# Side-chain swaps in a nanobody against a DjlA domain protein

The target was a co-chaperone DjlA N-terminal domain-containing protein from Alphaproteobacteria, possibly a single domain of it, and the binder was a nanobody (VHH).

Target sequence: MATHHDSLIAIMVLVSAADNDIADQELKKMADVVRSWPVFNTFDIETLPETARRIATALEGEDGLEVLFGDMQSALSSQLCETGYALACEMAAADGVLTDEEMQVLELVRHRLNIDRLIAAGIERGARARYAVA

Starting nanobody: EVQLVESGGGLVQAGGSLRLSCAASGSLFNVISVGWYRQAPGKQRVVVASIFDLTLTEYSNSVKGRFTISRDNAKNTVYLQMNSLKPEDTAVYYCWLFKLLSGNYWGQGTQVTVSS

Structure prediction before any mutation:
Amino acid sequence: MATHHDSLIAIMVLVSAADNDIADQELKKMADVVRSWPVFNTFDIETLPETARRIATALEGEDGLEVLFGDMQSALSSQLCETGYALACEMAAADGVLTDEEMQVLELVRHRLNIDRLIAAGIERGARARYAVA
Amino acid sequence: EVQLVESGGGLVQAGGSLRLSCAASGSLFNVISVGWYRQAPGKQRVVVASIFDLTLTEYSNSVKGRFTISRDNAKNTVYLQMNSLKPEDTAVYYCWLFKLLSGNYWGQGTQVTVSS
């Protein structure tokens, strides 16, 4: 059974690995989020690389997406599903430009976690505003 | 690796119908989206129809009500039923698939020509 921390990390892994394996740069982005977001206050950050790689490996297995989302739906409240979508948007927005692959993964997360389109749009705009440059 | 092979294109009179098929082979786990794009001469390749997350169909406005996308999981095949065809539907039609961790895969394309 996955914890809510594992589920939130899995959402970040999905975005980070949209079109390729997780690079060290992507792990550093995840670590920055985990260090700063209150939902991770009790998470042991030293376990993050192992946790992210375990999840990425599980995704490559048969039915990996179905199992992963089943675990997320079981572990996350509706409020934490919105937090998870916010995390996905932060991971995608950090590079400044959304790829088509990242947009598909964001839509997958929104759909599977039953996030209302208006709420999702608000979360997306917030992430875009955080990473704007002058 | 994934291979996509289209079939079913050809010449048809306006008002007619065609059924395109796309057979997929190779490693097909983590497929998120499958669908059809088309490219008319001198134009950009644009989406026609897709199946997202195995169940959610979407269509471009220009083909809604005339085209139907479907799939047969047992055969790993995606279909595009094209009814009430118009000359502006003339294009090369490409099968498309998006696989998490791997990215986009495209078929070679099949020509559809609708004569008036």
């Amino acid at each position: 059974m996955a914890t809510h921390h594992d589920s939130l990390i899995a959402i970040m892994v999905l975005v980070s690995a949209a079109d390729n394996d997780i690079a060290d740069q992507e792990l550093k982005k995840m670590a920055d989020v985990v260090r700063s977001w209150p939902v991770f206050n009790t998470f042991d950050i030293e376990t993050l690389p192992e946790t992210a790689r375990r999840i990425a490996t599980a995704l490559e297995g048969e039915d990996g997406l179905e199992v992963l989302f089943g675990d997320m739906q079981s572990a996350l409240s509706s409020q934490l599903c919105e937090t998870g979508y916010a995390l996905a948007c932060e991971m995608a927005a950090a590079d400044g430009v959304l790829t088509d692959e990242e947009m598909q993964v964001l839509e997958l997360v929104r759909h599977r976690l039953n996030i209302d389109r208006l709420i999702a749009a608000g979360i997306e705009r917030g992430a875009r505003a955080r990473y704007a440059v002058a | 690796e994934v291979q996509l092979v289209e079939s079913g294109g050809g010449l048809v009179q306006a008002g007619g119908s065609l059924r395109l098929s796309c057979a997929a082979s190779g490693s097909l786990f983590n497929v998120i989206s499958v669908g059809w794009y088309r490219q008319a001469p001198g134009k950009q390749r644009v989406v026609v129809a897709s199946i997202f997350d195995l169940t959610l169909t979407e269509y471009s406005n220009s083909v809604k009500g005339r085209f139907t996308i479907s799939r047969d999981n047992a055969k790993n095949t995606v279909y595009l039923q094209m009814n009430s065809l118009k000359p502006e539907d003339t294009a090369v039609y490409y099968c498309w698939l998006f696989k998490l961790l791997s990215g986009n895969y495209w078929g070679q394309g099949t020509q559809v020509t609708v004569s008036s």

Residues are numbered sequentially along each chain, with no antibody numbering scheme.

The site was mostly helical. On the target, Ala17, Ala18, Leu59, Leu65 and Leu108 offered nonpolar surface, while Glu101, Gln104, Glu107, His111 and Arg112 supplied polar and charged groups. All three CDR loops of the nanobody touched it.

Each mutant was compared with the working design, meaning the best sequence up to that point. All structures and binding changes were computed predictions, and none was checked by experiment.

## F98A

In the nanobody's CDR3, Phe98 lay against the target's Glu101 and Gln104. Its swap to alanine was strongly disfavored by the calculation.

No reliable binding geometry emerged for this mutant. Alanine keeps only a methyl group, so the interface probably depended on the surface that the ring had covered.

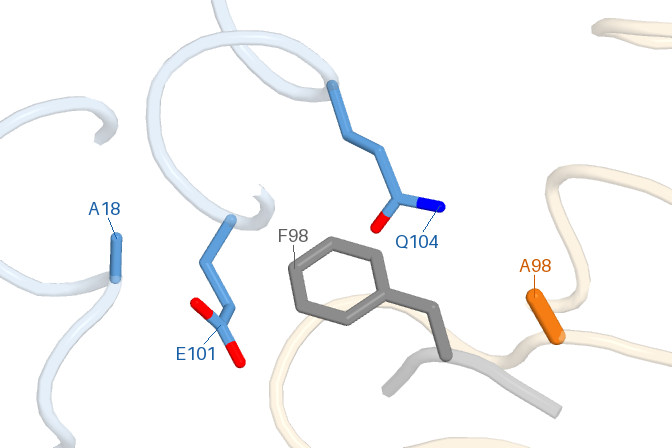
F98A is shown with the old side chain in gray, the new one in orange, and target residues Ala18, Glu101 and Gln104 in blue. Only one of the repeated predictions is pictured each time, with dashes for its possible hydrogen bonds; only those that persist from model to model count as bonds in the text.

## W96N

Trp96, also in CDR3, only grazed the target's Gln104. With asparagine in its place, the mutant ranked about level with the working design, and tryptophan stayed.

Asn96 made no consistent contact with the target. Despite its size, the tryptophan apparently contributed little to this interface.

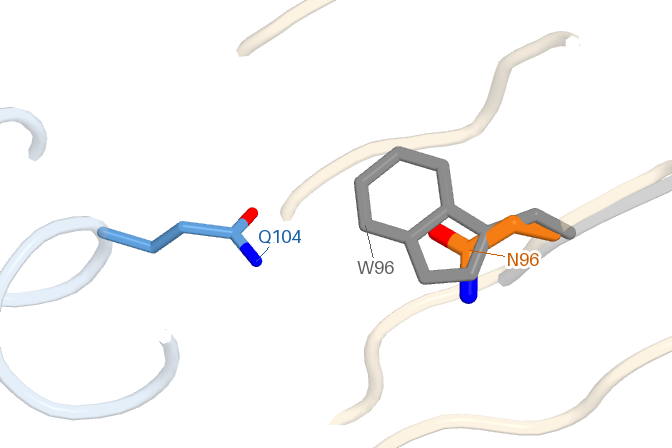
The W96N swap is shown beside target Gln104.

## F52Y

Phe52 of CDR2 rested on the target's Glu107, Leu108 and His111, and the swap to tyrosine added a hydroxyl to its ring. The predicted effect was strongly negative.

The mutant could not be placed on the target with confidence. One possible reason is that the site had no room for a longer ring with a polar tip.

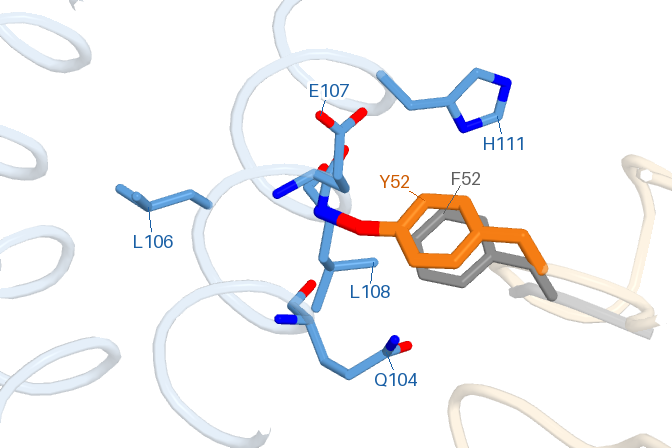
The F52Y swap is shown with target residues including Glu107, Leu108 and His111.

## L56Y

Leu56 in CDR2, which touched the target's His111, was changed to tyrosine. The calculation was essentially indifferent, and the swap was not kept.

Tyr56 still lay against His111 and also hydrogen-bonded to it. However, binder Asp53 lost its packing against His111, and binder Leu101 lost contact with target Glu60. These losses may have offset the new bond.

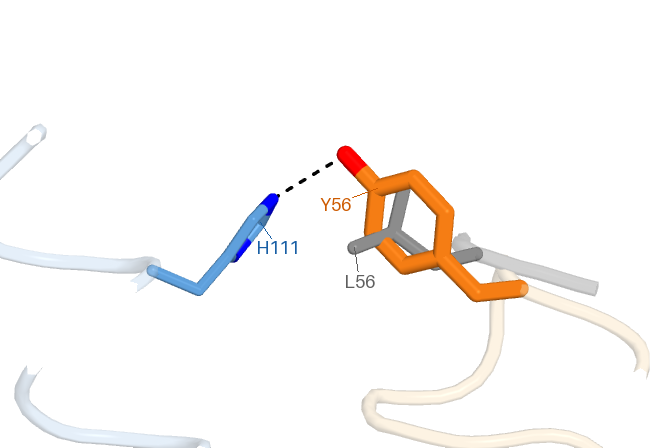
The L56Y swap is shown next to target His111.

## D53Q

Asp53 of CDR2 formed a salt bridge with the target's Arg112 and a hydrogen bond with His111, and it pressed against both of them and Leu108. The glutamine mutant ranked lower.

Its modelled complex was too uncertain for contacts to be read. Glutamine is longer and uncharged, so the inability to form a salt bridge with Arg112 was a plausible cause.

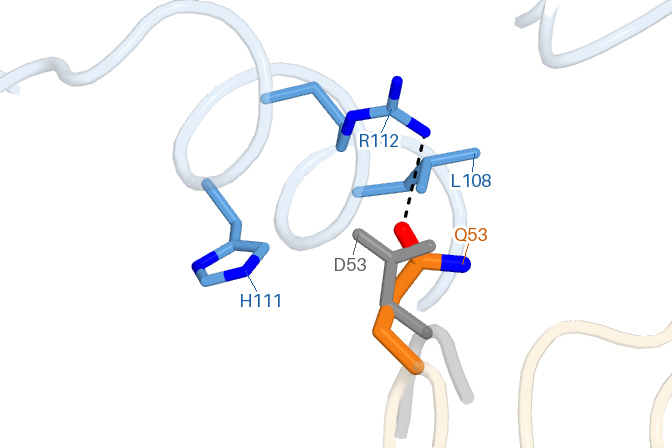
The D53Q swap is shown with target Leu108, His111 and Arg112.

## I32N

In CDR1, Ile32 sat against the target's Leu108. Swapping it for asparagine gave a mutant that was far inferior by the score.

The prediction yielded no dependable bound arrangement. The two side chains are similar in size, which suggests that polarity was the problem: a leucine side chain offers an amide no hydrogen bonds to replace those with water.

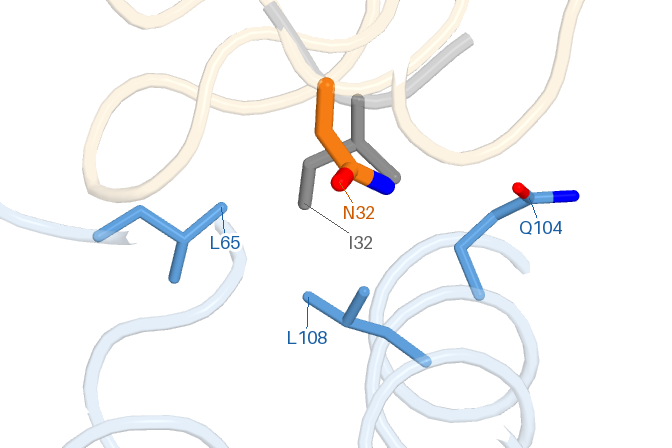
The I32N swap is shown among target Leu65, Gln104 and Leu108.

## L100M

Leu100 of CDR3 contacted the target's Ala18 and Leu65 and was replaced by methionine. The predicted effect was neutral, so leucine remained.

Met100 kept Leu65 and reached target Val105 in place of Ala18, while binder Leu56 lost contact with target His111. This nonpolar patch seemed to accept either hydrophobic shape.

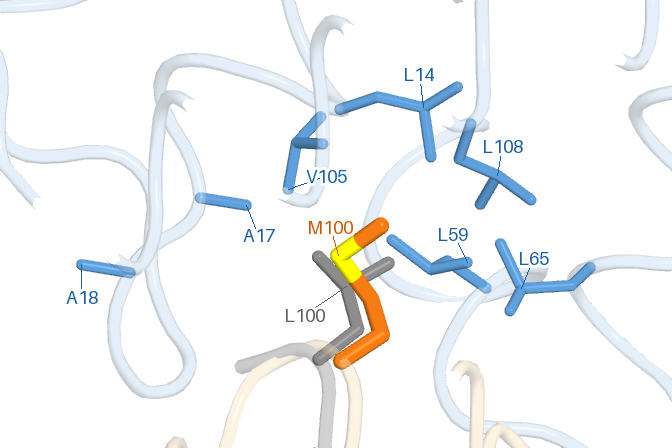
The L100M swap is shown with target residues including Ala18, Leu65 and Val105.

## D53S

This swap put serine in place of the binder's Asp53, the partner of target Leu108, His111 and Arg112. The calculation disfavored it.

Ser53 only brushed those residues. Elsewhere, binder Leu100 gained contact with target Ala17, and binder Gly103 made a backbone hydrogen bond to target Asn20, but these evidently did not compensate. With both a longer and a shorter neutral residue ranking lower, aspartate's charge looked important.

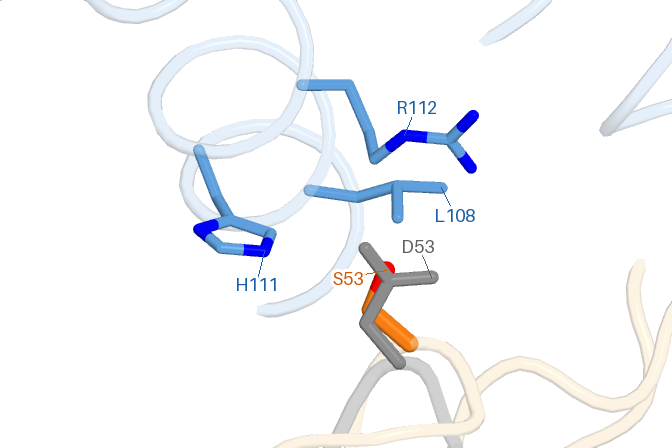
The D53S swap is shown with target Leu108, His111 and Arg112.

## F52L

The binder's Phe52, lying on target Glu107, Leu108 and His111, was changed to leucine. The mutant ranked higher and became the working design.

Leu52 kept Glu107 and Leu108 and met target Gln104 instead of His111. His111 exchanged its hydrogen bond with binder Asp53 for one with binder Thr55, and binder Leu100 gained contact with target Ala17. A compact hydrophobic side chain probably fitted this helix better than a ring, in keeping with the poor result for tyrosine.

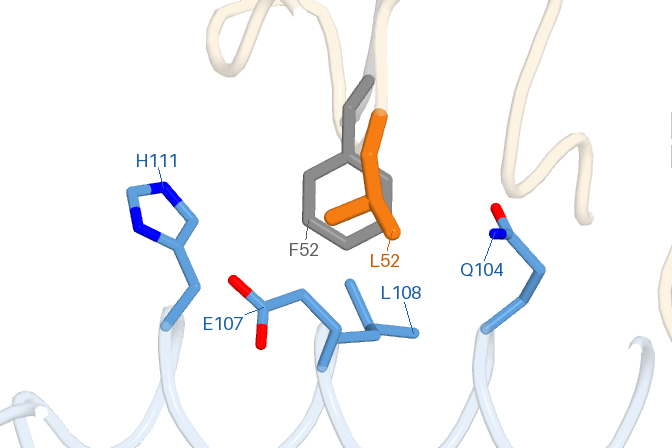
The F52L swap is shown against target Gln104, Glu107, Leu108 and His111.

## L56Q

With F52L in place, binder Leu56 still leaned on target His111. Its swap to glutamine was inferior by the score.

Gln56 maintained that contact, but the hydrogen bond from binder Thr55 to His111 disappeared. Since tyrosine had been tolerated earlier, this position may have preferred a side chain with more nonpolar surface.

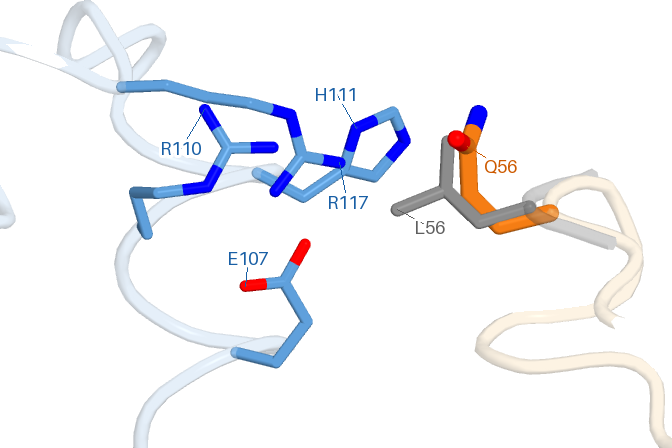
The L56Q swap is shown near target Glu107, Arg110, His111 and Arg117.

## S33R

Ser33 in CDR1, which hydrogen-bonded to the target's Gln104, was replaced by arginine. The ranking hardly moved, and the swap was not carried forward.

Arg33 preserved the bond to Gln104 and added a salt bridge with target Glu107, while binder Thr55 lost its bond to target His111. That loss, or the cost of desolvating and ordering a long charged side chain, may have cancelled the gain.

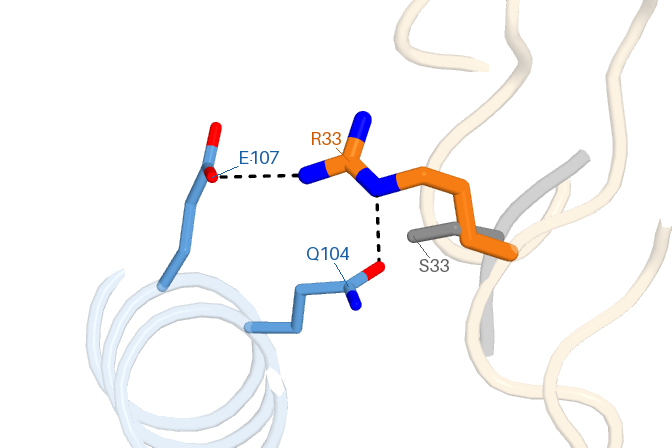
The S33R swap is shown with target Gln104 and Glu107.

## L101E

Leu101 of CDR3 nestled against the target's Ala17, Leu59 and Glu60. Changing it to glutamate had a negative predicted effect.

Glu101 retained packing only with Ala17 and brought its negative charge close to that of Glu60. Lost hydrophobic contact and charge repulsion probably both contributed.

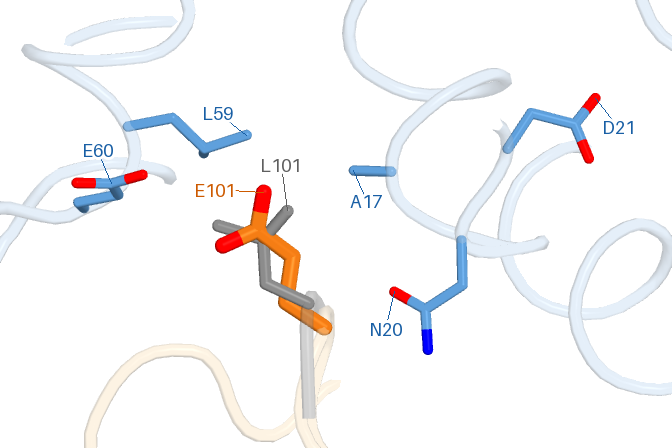
The L101E swap is shown with target residues including Ala17, Leu59 and Glu60.

## L52A

The working design's Leu52, in contact with target Gln104, Glu107 and Leu108, was shortened to alanine. This mutant ranked lower.

Ala52 scarcely reached Gln104 and Glu107 and no longer met Leu108. Binder Asp53 regained its hydrogen bond to target His111, but binder Leu100 lost contact with target Leu59. Position 52 appeared to have an optimal size, with leucine large enough to reach the helix and alanine too small.

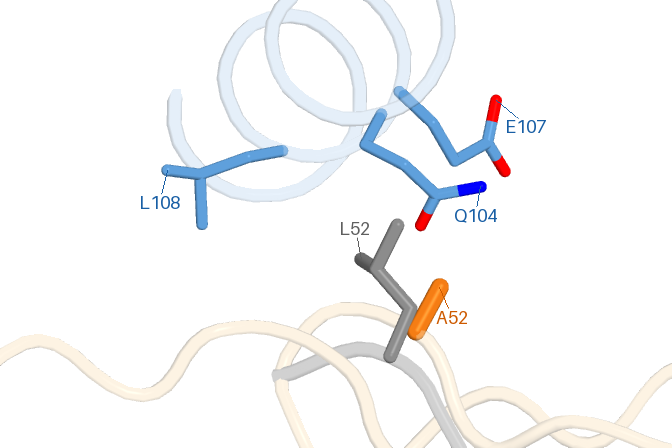
The L52A swap is shown beside target Gln104, Glu107 and Leu108.

## S33T

The binder's Ser33, hydrogen-bonded to target Gln104, was swapped for threonine. The calculation favored this mutant, which became the working design and carried both F52L and S33T.

Thr33 bonded to the same partner. Binder Asp53 recovered its hydrogen bond to target His111 and no longer lay close to the like-charged target Glu66. The contacts of Thr33 itself did not explain the gain, though its extra methyl group may have steadied the nearby loops.

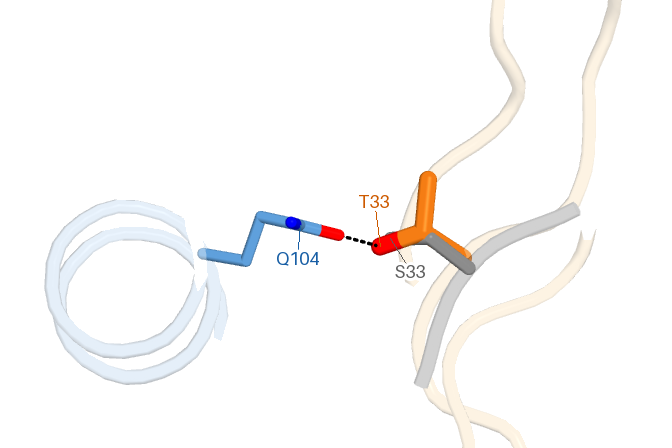
The S33T swap is shown next to target Gln104.

## F98L

In the working design, Phe98 now touched the target's Ala18 as well as Glu101 and Gln104. The leucine mutant ranked far lower.

Leu98 kept Glu101 and Gln104 but missed Ala18. Binder Asn30 lost a hydrogen bond to the backbone of target Leu65, and binder Leu52 and Leu56 lost contact with target Gln104 and Glu107, respectively. Binder Asp53 again lay near target Glu66. Together with the alanine result, this suggested that the ring helped to seat the whole nanobody.

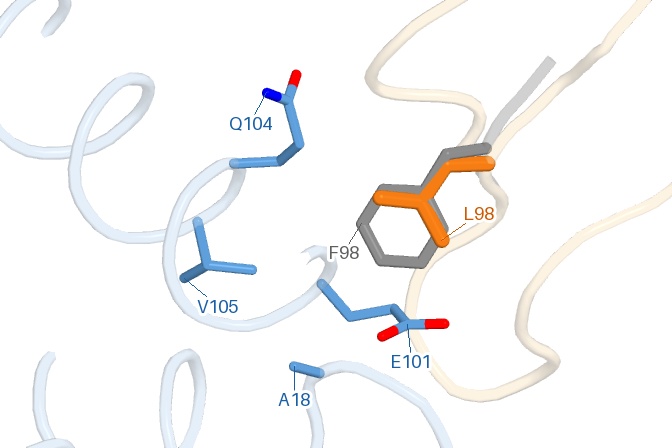
The F98L swap is shown among target Ala18, Glu101, Gln104 and Val105.

## The final design

The best design combined F52L and S33T, and by the score it was far superior to the starting nanobody. Its interface was predicted with confidence.

Final nanobody: EVQLVESGGGLVQAGGSLRLSCAASGSLFNVITVGWYRQAPGKQRVVVASILDLTLTEYSNSVKGRFTISRDNAKNTVYLQMNSLKPEDTAVYYCWLFKLLSGNYWGQGTQVTVSS

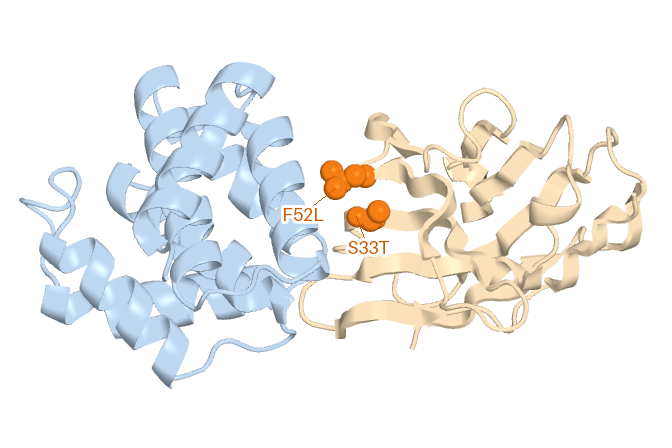
The whole final complex is shown with the target in pale blue, the binder in pale orange, and the side chains that differ from the start as orange spheres.

## What this target wants from a binder

The predictions favored an interface carried by hydrophobic side chains of the right shape. Binder Phe98 needed its ring against target Ala18, Glu101 and Gln104. Over target Leu108, binder position 52 did best with leucine and position 32 with isoleucine, while binder Leu101 suited the patch around target Ala17 and Leu59.

Among polar contacts, the calculation preferred short side chains on the binder: aspartate at 53, paired with target Arg112, and threonine at 33, bonded to target Gln104. It tolerated asparagine at 96, methionine at 100, tyrosine at 56 and arginine at 33, but none ranked higher, even with an added hydrogen bond or salt bridge.

The predictions argued against shrinking the binder's Phe98, putting tyrosine or alanine at 52, introducing an amide at 32 or 56, removing the charge at 53, or placing an acid at 101 beside the target's Glu60.